The target was a YadA-like family protein from Veillonella, possibly just one domain of it. The binding site was a largely hydrophobic face of β-strands, where aromatic and aliphatic side chains stood among small glycines and alanines, with more polar loops at the edges.

Target sequence: MKTQVDNNTNRISTLENNTANIGDKVLNNAKSYTDQQVSKVGAASAALAGLHYLDYNPNDKWSFATSLGHYKHSTAGAIGASYQPNENSMVHAGVTVGGESMFNIGASFKVGEQDPTLKTSRFEMAKQIKDLQADNASLRADNEELRAEVNEIKAALQKLQ

The binder was a three-helix miniprotein of 74 residues.

Starting sequence: SDDEEEKRFGENFLKFSEALGELAKSNLSPEEIAEAFIRMVEEDAEKSSPKARKALELFLRFLRELYEIDKAEN

Structure prediction before any mutation:
Amino acid sequence: MKTQVDNNTNRISTLENNTANIGDKVLNNAKSYTDQQVSKVGAASAALAGLHYLDYNPNDKWSFATSLGHYKHSTAGAIGASYQPNENSMVHAGVTVGGESMFNIGASFKVGEQDPTLKTSRFEMAKQIKDLQADNASLRADNEELRAEVNEIKAALQKLQ
Amino acid sequence: SDDEEEKRFGENFLKFSEALGELAKSNLSPEEIAEAFIRMVEEDAEKSSPKARKALELFLRFLRELYEIDKAEN
């Protein structure tokens, strides 16, 4: 009688400990899985947020980008493209590569009146600067030539005296 | 495995980024660069899992629509 009660008490205690251990393992596994899923989503979101496109060029309305995002234990990449039909509007899309699959589309617009001098693209301004530099070099060469000719005339006039 | 997939991802992403950098340095026209970019994404989609492929196909559809609009306006 007493020995059987002691054996049953020990068996019950063992079952209670095993049940608590299983509960901890299930909780830890769920916590680990959740942490990993959050890491993948965070990394993918960070990668998409990192996509940035270069300035409008009237000769090249497309812009492409890649980025990397990292969050907690995961890294993800993203690729994207933008299209600007004009200086004041853009549409773009991005997609993750690796990790959690995500896709986005967006549009951006400039609003309000713009100064005509501020509408000139960087490409057009760079070209204008190069053209002005070439013109300046040509004008300097002409000036040097004219000065040499004036000096020759001055010398010739001095000899006639 | 996650380790092998992550390693494969890193190698493919670097190759894609390098190829895009070479396209940016090329003498190709903007239209040719856009076509090459779309083709590069198509190749990546063919190698991707079904779930990743779905997202890449949505992205490609959007790009192809914009490319056709750009061509029609030029």

At the start, binder helix 1 lay across target residues including F64, T66 and L68, helix 2 sat by target W62 and F64, and helix 3 ran from target F103 to Y83. All structures and outcomes here were computed rather than measured, with each effect judged by comparing predicted interfaces.

## Variant 1: L20Y+Y67I

L20Y+Y67I was evaluated, and this binder was predicted to bind more weakly than the starting design. Binder L20 had rested on target F64, and binder Y67 on target W62. The variant could not be placed reliably, so its contacts offered no explanation, and neither substitution could be blamed alone.

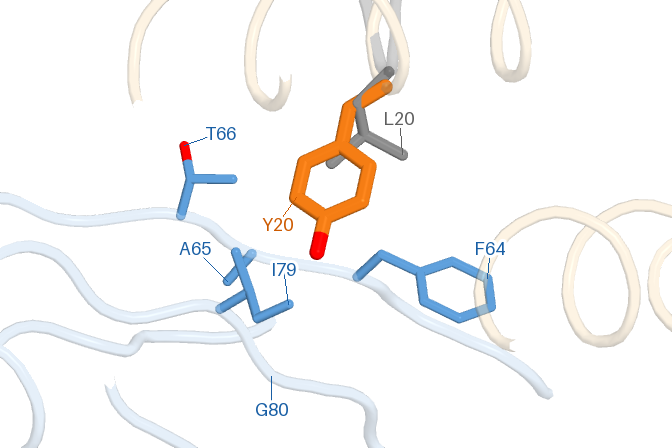
L20Y near target F64, T66 and I79, with the old side chain in gray, the new one in orange and target residues in blue. Here and below, any dashes link polar atoms that lie close in one sampled model; the description keeps to bonds found in a majority of the models.

## Variant 2: K15R+Y67H

K15R+Y67H seemed to leave predicted affinity where it was. Binder position 15 made no steady target contact as either lysine or arginine. Binder H67 only grazed target W62, which the tyrosine had packed against, suggesting that this contact contributed little. The starting design remained the running best.

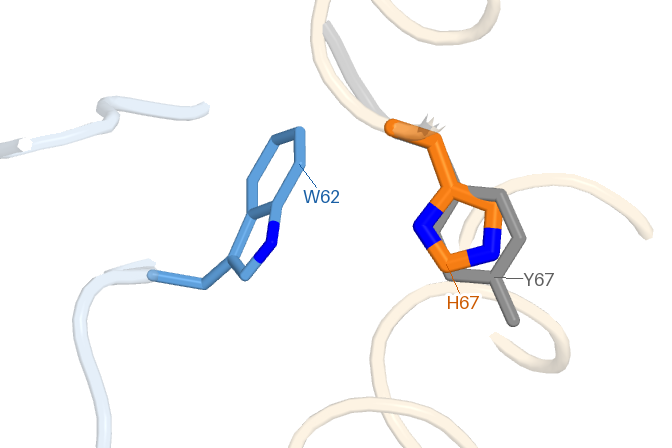
Y67H beside target W62.

## Variant 3: L20K

With L20K, predicted binding came out weaker than for the running best. Binder L20 had leaned on target F64, and the lysine variant had no dependable pose. A likely reason was the cost of bringing a charged amine out of water onto a nonpolar patch.

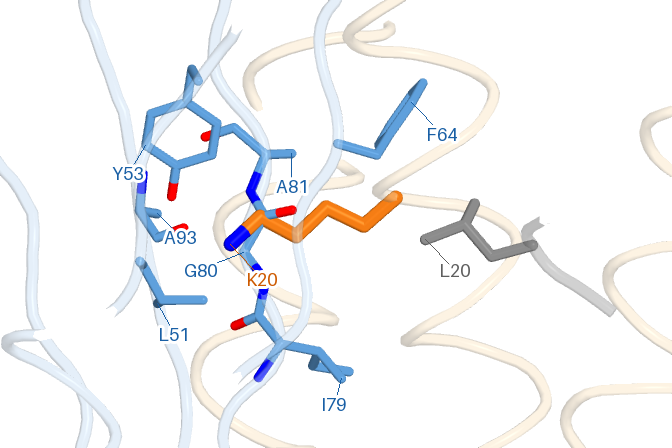
L20K, laid onto the earlier design's pose, near target F64, I79 and A81.

## Variant 4: F9D

On evaluation, F9D was predicted to bind more strongly than the running best, and it was carried forward. Binder F9 had covered target L68, A76, G77, V97 and G98, whereas aspartate merely brushed G98. Meanwhile binder F13, one turn along, gained packing against target A78 and V97. Removing one bulky ring may have let the other settle more fully onto the sheet.

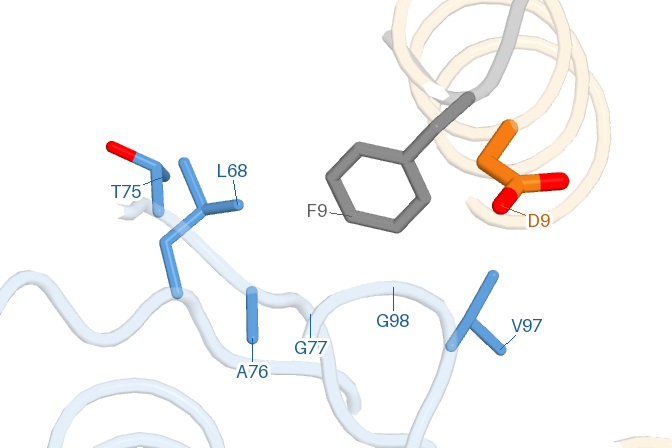
F9D among target L68, A76, G77, V97 and G98.

## Variant 5: D9F+F59Y

It appeared that D9F+F59Y left predicted affinity far lower. Binder D9 had hardly touched the target, but binder F59 had sat over target G80 and G94, surrounded by I79, A93, V95 and F103. No trustworthy pose emerged for the variant. Undoing F9D presumably hurt, and a hydroxyl in that nonpolar hollow may have added to the loss.

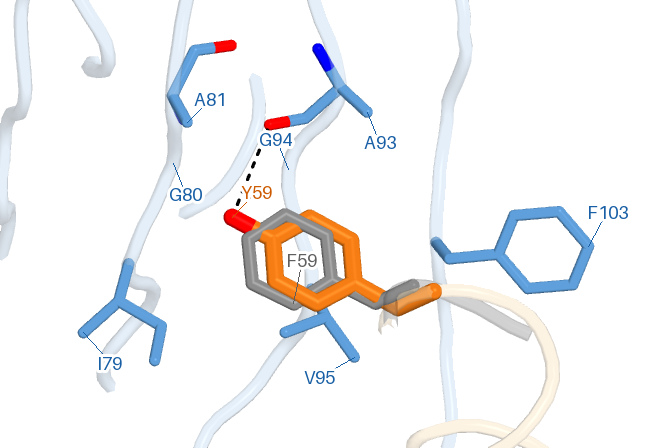
F59Y with target I79, G80, A93, G94, V95 and F103.

## Variant 6: A55E

With A55E, modelled binding came out stronger, making this the running best. Binder A55 had scarcely reached target V95, S101, M102 and F103, while glutamate lay against the last three. No salt bridge appeared, so the benefit probably came from reach: the methylenes of glutamate can pack while its carboxylate stays in water.

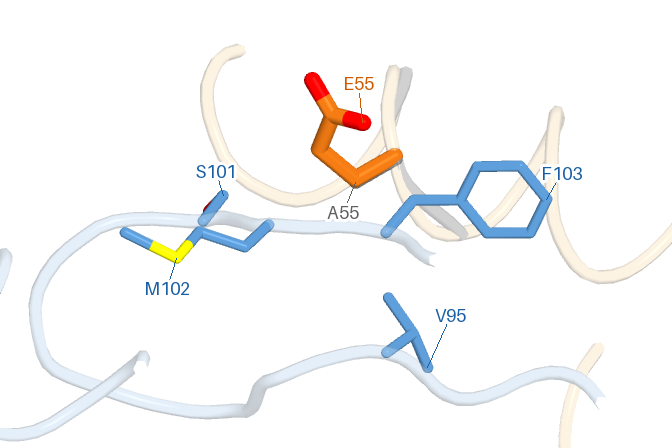
A55E beside target V95, S101, M102 and F103.

## Variant 7: G10L+A34V

G10L+A34V was evaluated and predicted to bind far more strongly than the running best, so both substitutions were kept. Binder G10 had made no lasting contact, and leucine now reached target T75. Binder V34 met target W62, as alanine had. Elsewhere, binder F37 picked up target I79, and binder P30 left target D60.

Replacing glycine generally steadies a helix, and both new side chains offered more nonpolar surface. Either effect could have helped, and the credit belonged to the pair.

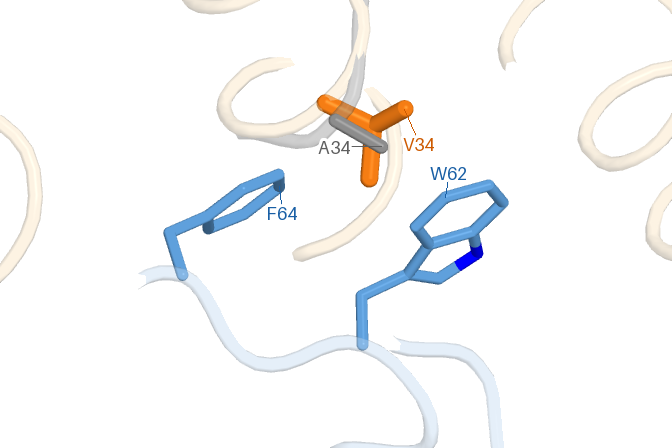
A34V next to target W62 and F64.

## Variant 8: D70I

D70I seemed to leave computed affinity far lower. Binder D70 had hydrogen-bonded to target W62 and Y83. Isoleucine touched both rings but could bond to neither. Binder L66 also lost target V91, although binder L63 gained W62. Tryptophan and tyrosine carry hydrogen-bond donors on their edges, and this part of the site apparently needed an acceptor more than extra hydrophobic surface.

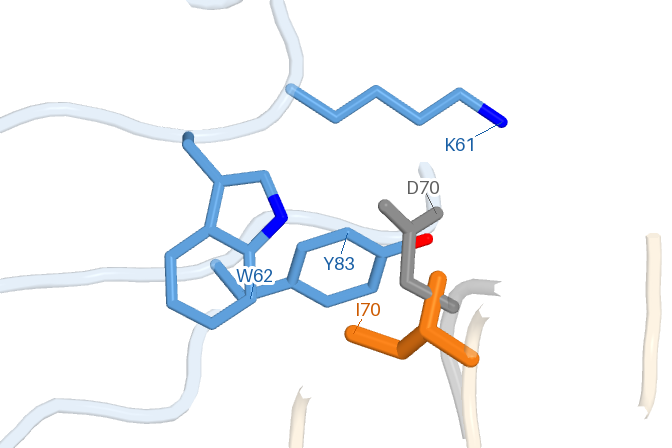
D70I beside target K61, W62 and Y83.

## Variant 9: F37I

With F37I, predicted binding came out weaker than for the running best. Binder F37 had spanned target F64 and I79, but isoleucine retained only F64, and binder Y67 slipped off target W62. The shorter, branched side chain probably lacked the reach to bridge the two strands.

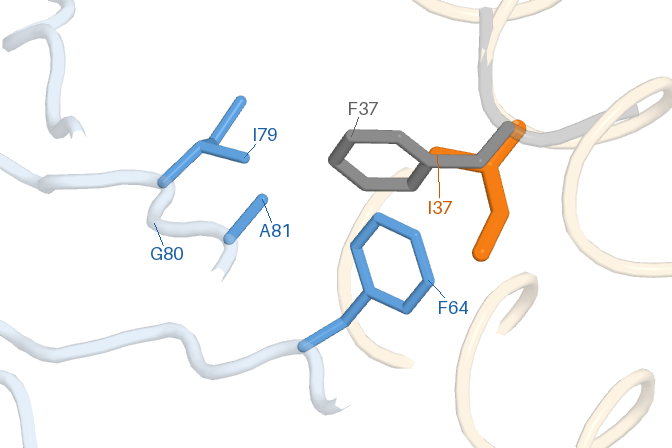
F37I near target F64 and I79.

## Variant 10: E55Q

When E55Q was evaluated, it was predicted to bind about as strongly as the running best, and glutamate stayed. Binder Q55 made the same contacts with target S101, M102 and F103. Because glutamine has nearly the same shape without the charge, this supported the idea that length was what mattered here.

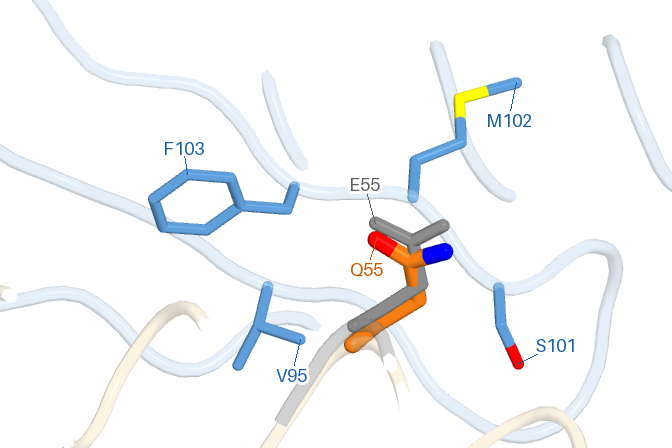
E55Q alongside target S101, M102 and F103.

## Variant 11: F59Y

On its own, F59Y appeared to leave predicted affinity lower. Binder Y59 hydrogen-bonded to the backbone of target A81 and A93 and still covered A93, G94 and V95, but it gave up the phenylalanine's packing on I79, G80 and F103. Binder F37 shifted from target I79 to A81, and binder E55 and L66 lost target M102 and V91, respectively.

Accommodating the hydroxyl seemingly disturbed the fit. Backbone groups in a sheet are mostly paired already, so new bonds to them may have repaid little.

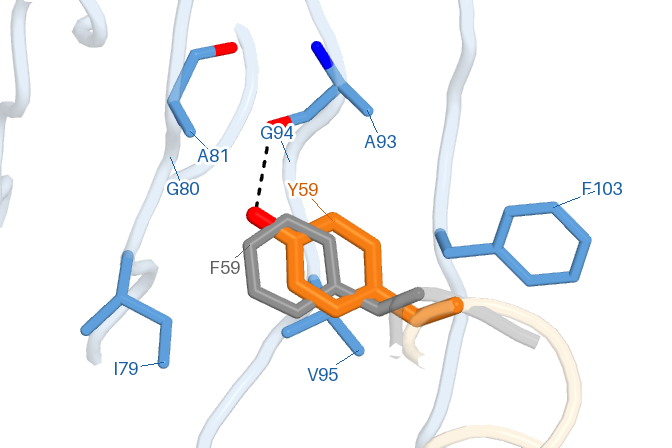
F59Y among target I79, A81, A93, V95 and F103.

## Variant 12: E6H+Y67I

With E6H+Y67I, modelled binding came out far weaker than for the running best. Binder E6 had hydrogen-bonded to the backbone of target T75. Histidine still bonded to that residue, though no longer to its backbone, and binder I67 stayed against target W62. Binder L10 lost T75 and binder F13 lost target A78 and I79, while binder D9, F16 and L63 gained contacts with target G99, V97 and A81, respectively. This looked like a shift of helix 1, though the effects of the two substitutions could not be separated.

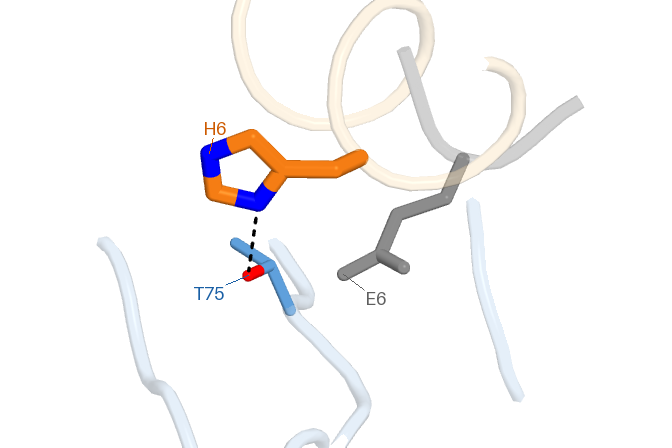
E6H at target T75, with the old binder laid onto the new pose.

## Variant 13: E6L

E6L was evaluated, and this binder was predicted to bind far more weakly than the running best. Leucine still touched target T75 but could not replace the glutamate's bond to its backbone. Binder F13 lost target A78, I79 and V97, while binder L63 gained target A81. This single substitution suggested that binder E6 was a polar anchor, holding helix 1 where F13 could pack well.

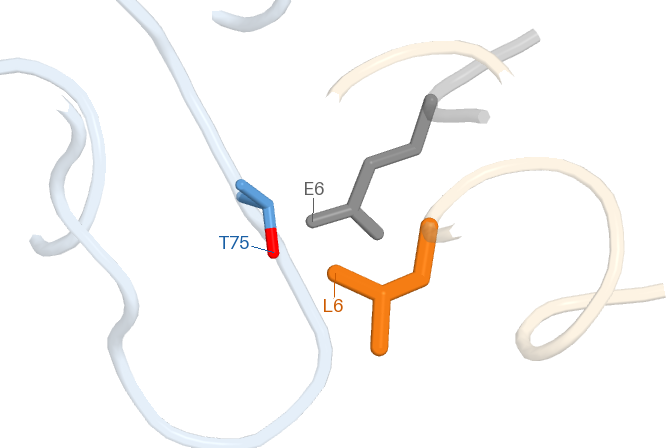
E6L beside target T75, with the old binder superimposed on the new pose.

## Variant 14: K51R

K51R seemed to leave expected affinity unchanged, and lysine was retained. Binder K51 had formed a salt bridge with target E100, whereas arginine only skimmed target S101. Losing the bridge apparently cost little, as is common for ion pairs at an interface edge, where water competes for both charges.

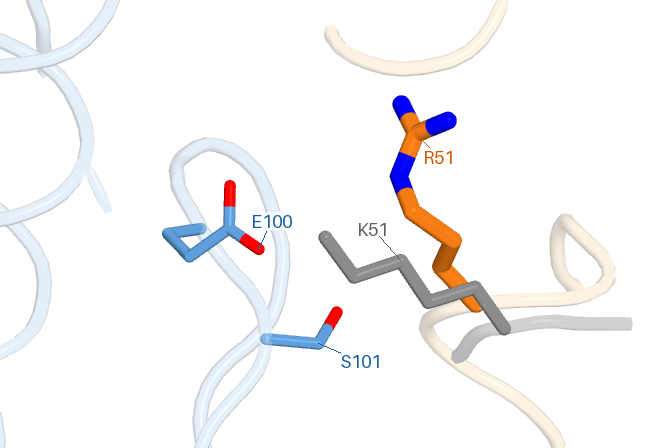
K51R near target E100 and S101.

## Variant 15: E6I+N74W

With E6I+N74W, computed binding came out far weaker than for the running best. Binder I6 rested on target T75 without the backbone hydrogen bond. At the binder's C-terminus, N74 had grazed target K61, and tryptophan found no stable partner. Binder D9 met T75 as L10 left it, binder F13 lost target G77 and A78, and binder V41 gained target I79. The pattern fitted the loss of the helix 1 anchor, although a cost from tryptophan could not be excluded.

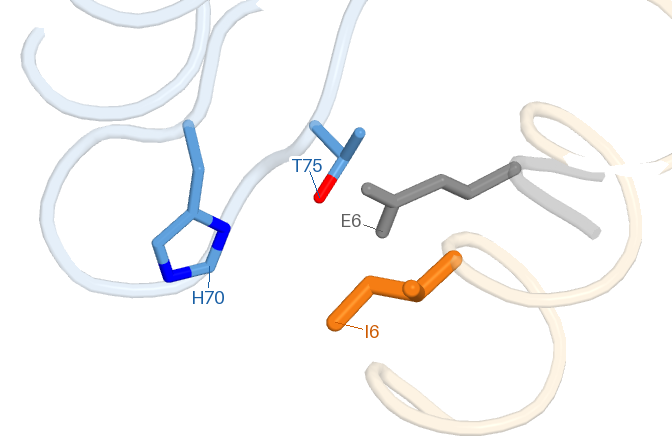
E6I near target H70 and T75, with the old binder laid onto the new pose.

## Variant 16: L10R

On evaluation, L10R was predicted to bind more weakly than the running best. Binder L10 had packed against target T75, which arginine hardly met. Both residues favor helices, so the loss more likely reflected poorer packing: a compact nonpolar side chain should suit the threonine's methyl group better than a flexible, charged one.

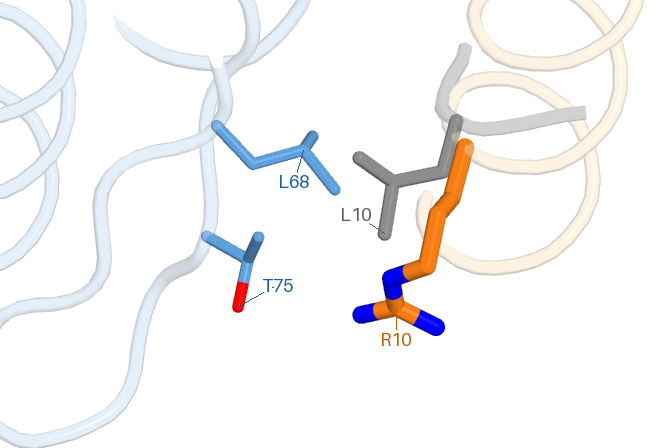
L10R beside target L68 and T75.

## Variant 17: E6I+L20G

It appeared that E6I+L20G left predicted affinity far lower. Binder E6 had held target T75 and binder L20 had covered target F64, but neither replacement kept a steady contact. Binder L10 also lost T75, and binder L66 lost target V91. Helix 1 was probably loosened at two separate points, and glycine may have destabilized it as well, though each substitution's share was unresolved.

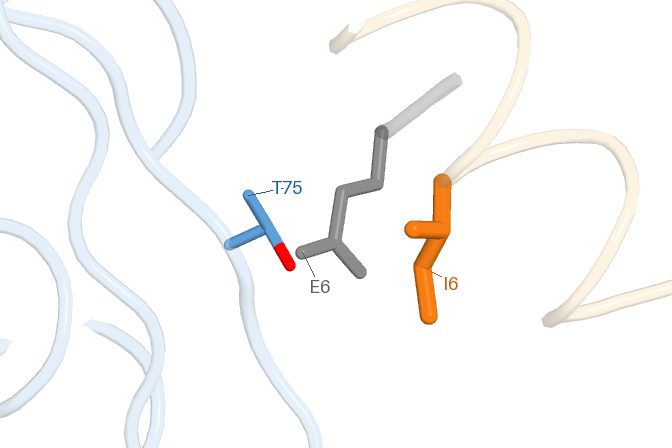
E6I and target T75, with the old binder overlaid on the new pose.

## Variant 18: V34T+L66M

With V34T+L66M, predicted binding came out stronger than for the running best, and both substitutions were kept. Binder T34 retained the valine's contact with target W62 and added F64. Binder M66 met target W62, Y83 and V91, just as leucine had. Further off, binder D3 formed a salt bridge with target K40, binder L14 reached target L68, and binder P30 returned to target D60.

Threonine is close to valine in shape, and methionine is more pliable than leucine. Together they may have let the whole binder seat better, but the local contacts did not reveal which mattered more.

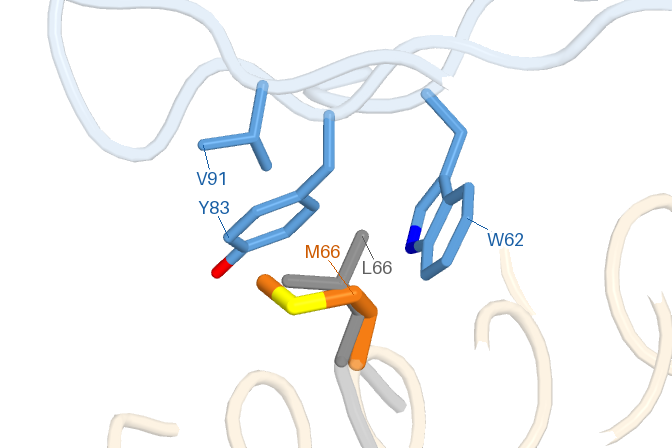
L66M among target W62, Y83 and V91.

## The final design

Variant 18 was the best overall. It carried F9D+G10L+A34T+A55E+L66M relative to the start, had a confidently modelled interface, and was predicted to bind far more strongly than the starting design.

Final sequence: SDDEEEKRDLENFLKFSEALGELAKSNLSPEEITEAFIRMVEEDAEKSSPKARKELELFLRFLREMYEIDKAEN

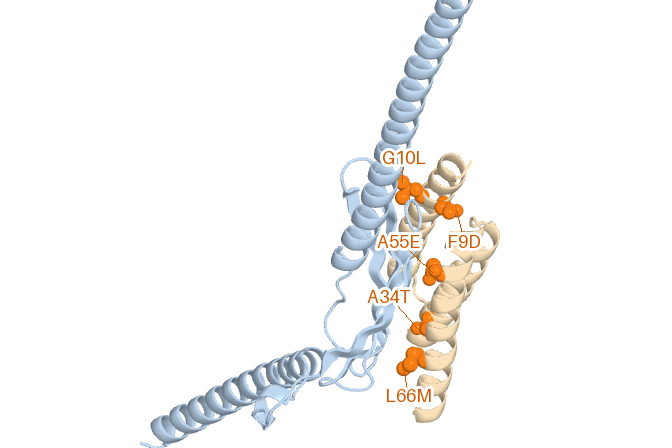
The whole final complex, with the target in pale blue, the binder in pale orange and side chains that differ from the start as orange spheres.

## What this target wants from a binder

The predictions favored a nonpolar core laid across the target's strands. Binder F13 and F59 covered the glycine-containing stretches, supported by F16 and F62, and binder F37 bridged target F64 and I79. Phenylalanine was preferred to isoleucine at binder position 37 and to tyrosine at 59. Leucine suited binder positions 10 and 20, where positively charged replacements fared worse. Bulk did not help everywhere, since aspartate outranked phenylalanine at binder position 9.

The predictions also favored a hydrogen-bond acceptor toward each end of that core. Binder D70 engaged target W62 and Y83, while binder E6 bonded to the backbone of target T75 in earlier models and paired with target K40 in the final one. Every variant that replaced either acid fared far worse.

Around the rim, binder position 55 did well with a longer polar side chain, charged or neutral, and binder T34 and M66 were favored as a pair beside target W62. Binder positions 15, 51 and 67 tolerated conservative changes. The predictions argued mainly against making the acidic anchors hydrophobic, putting charge on the leucine contacts, and trading close aromatic packing for extra hydrogen bonds.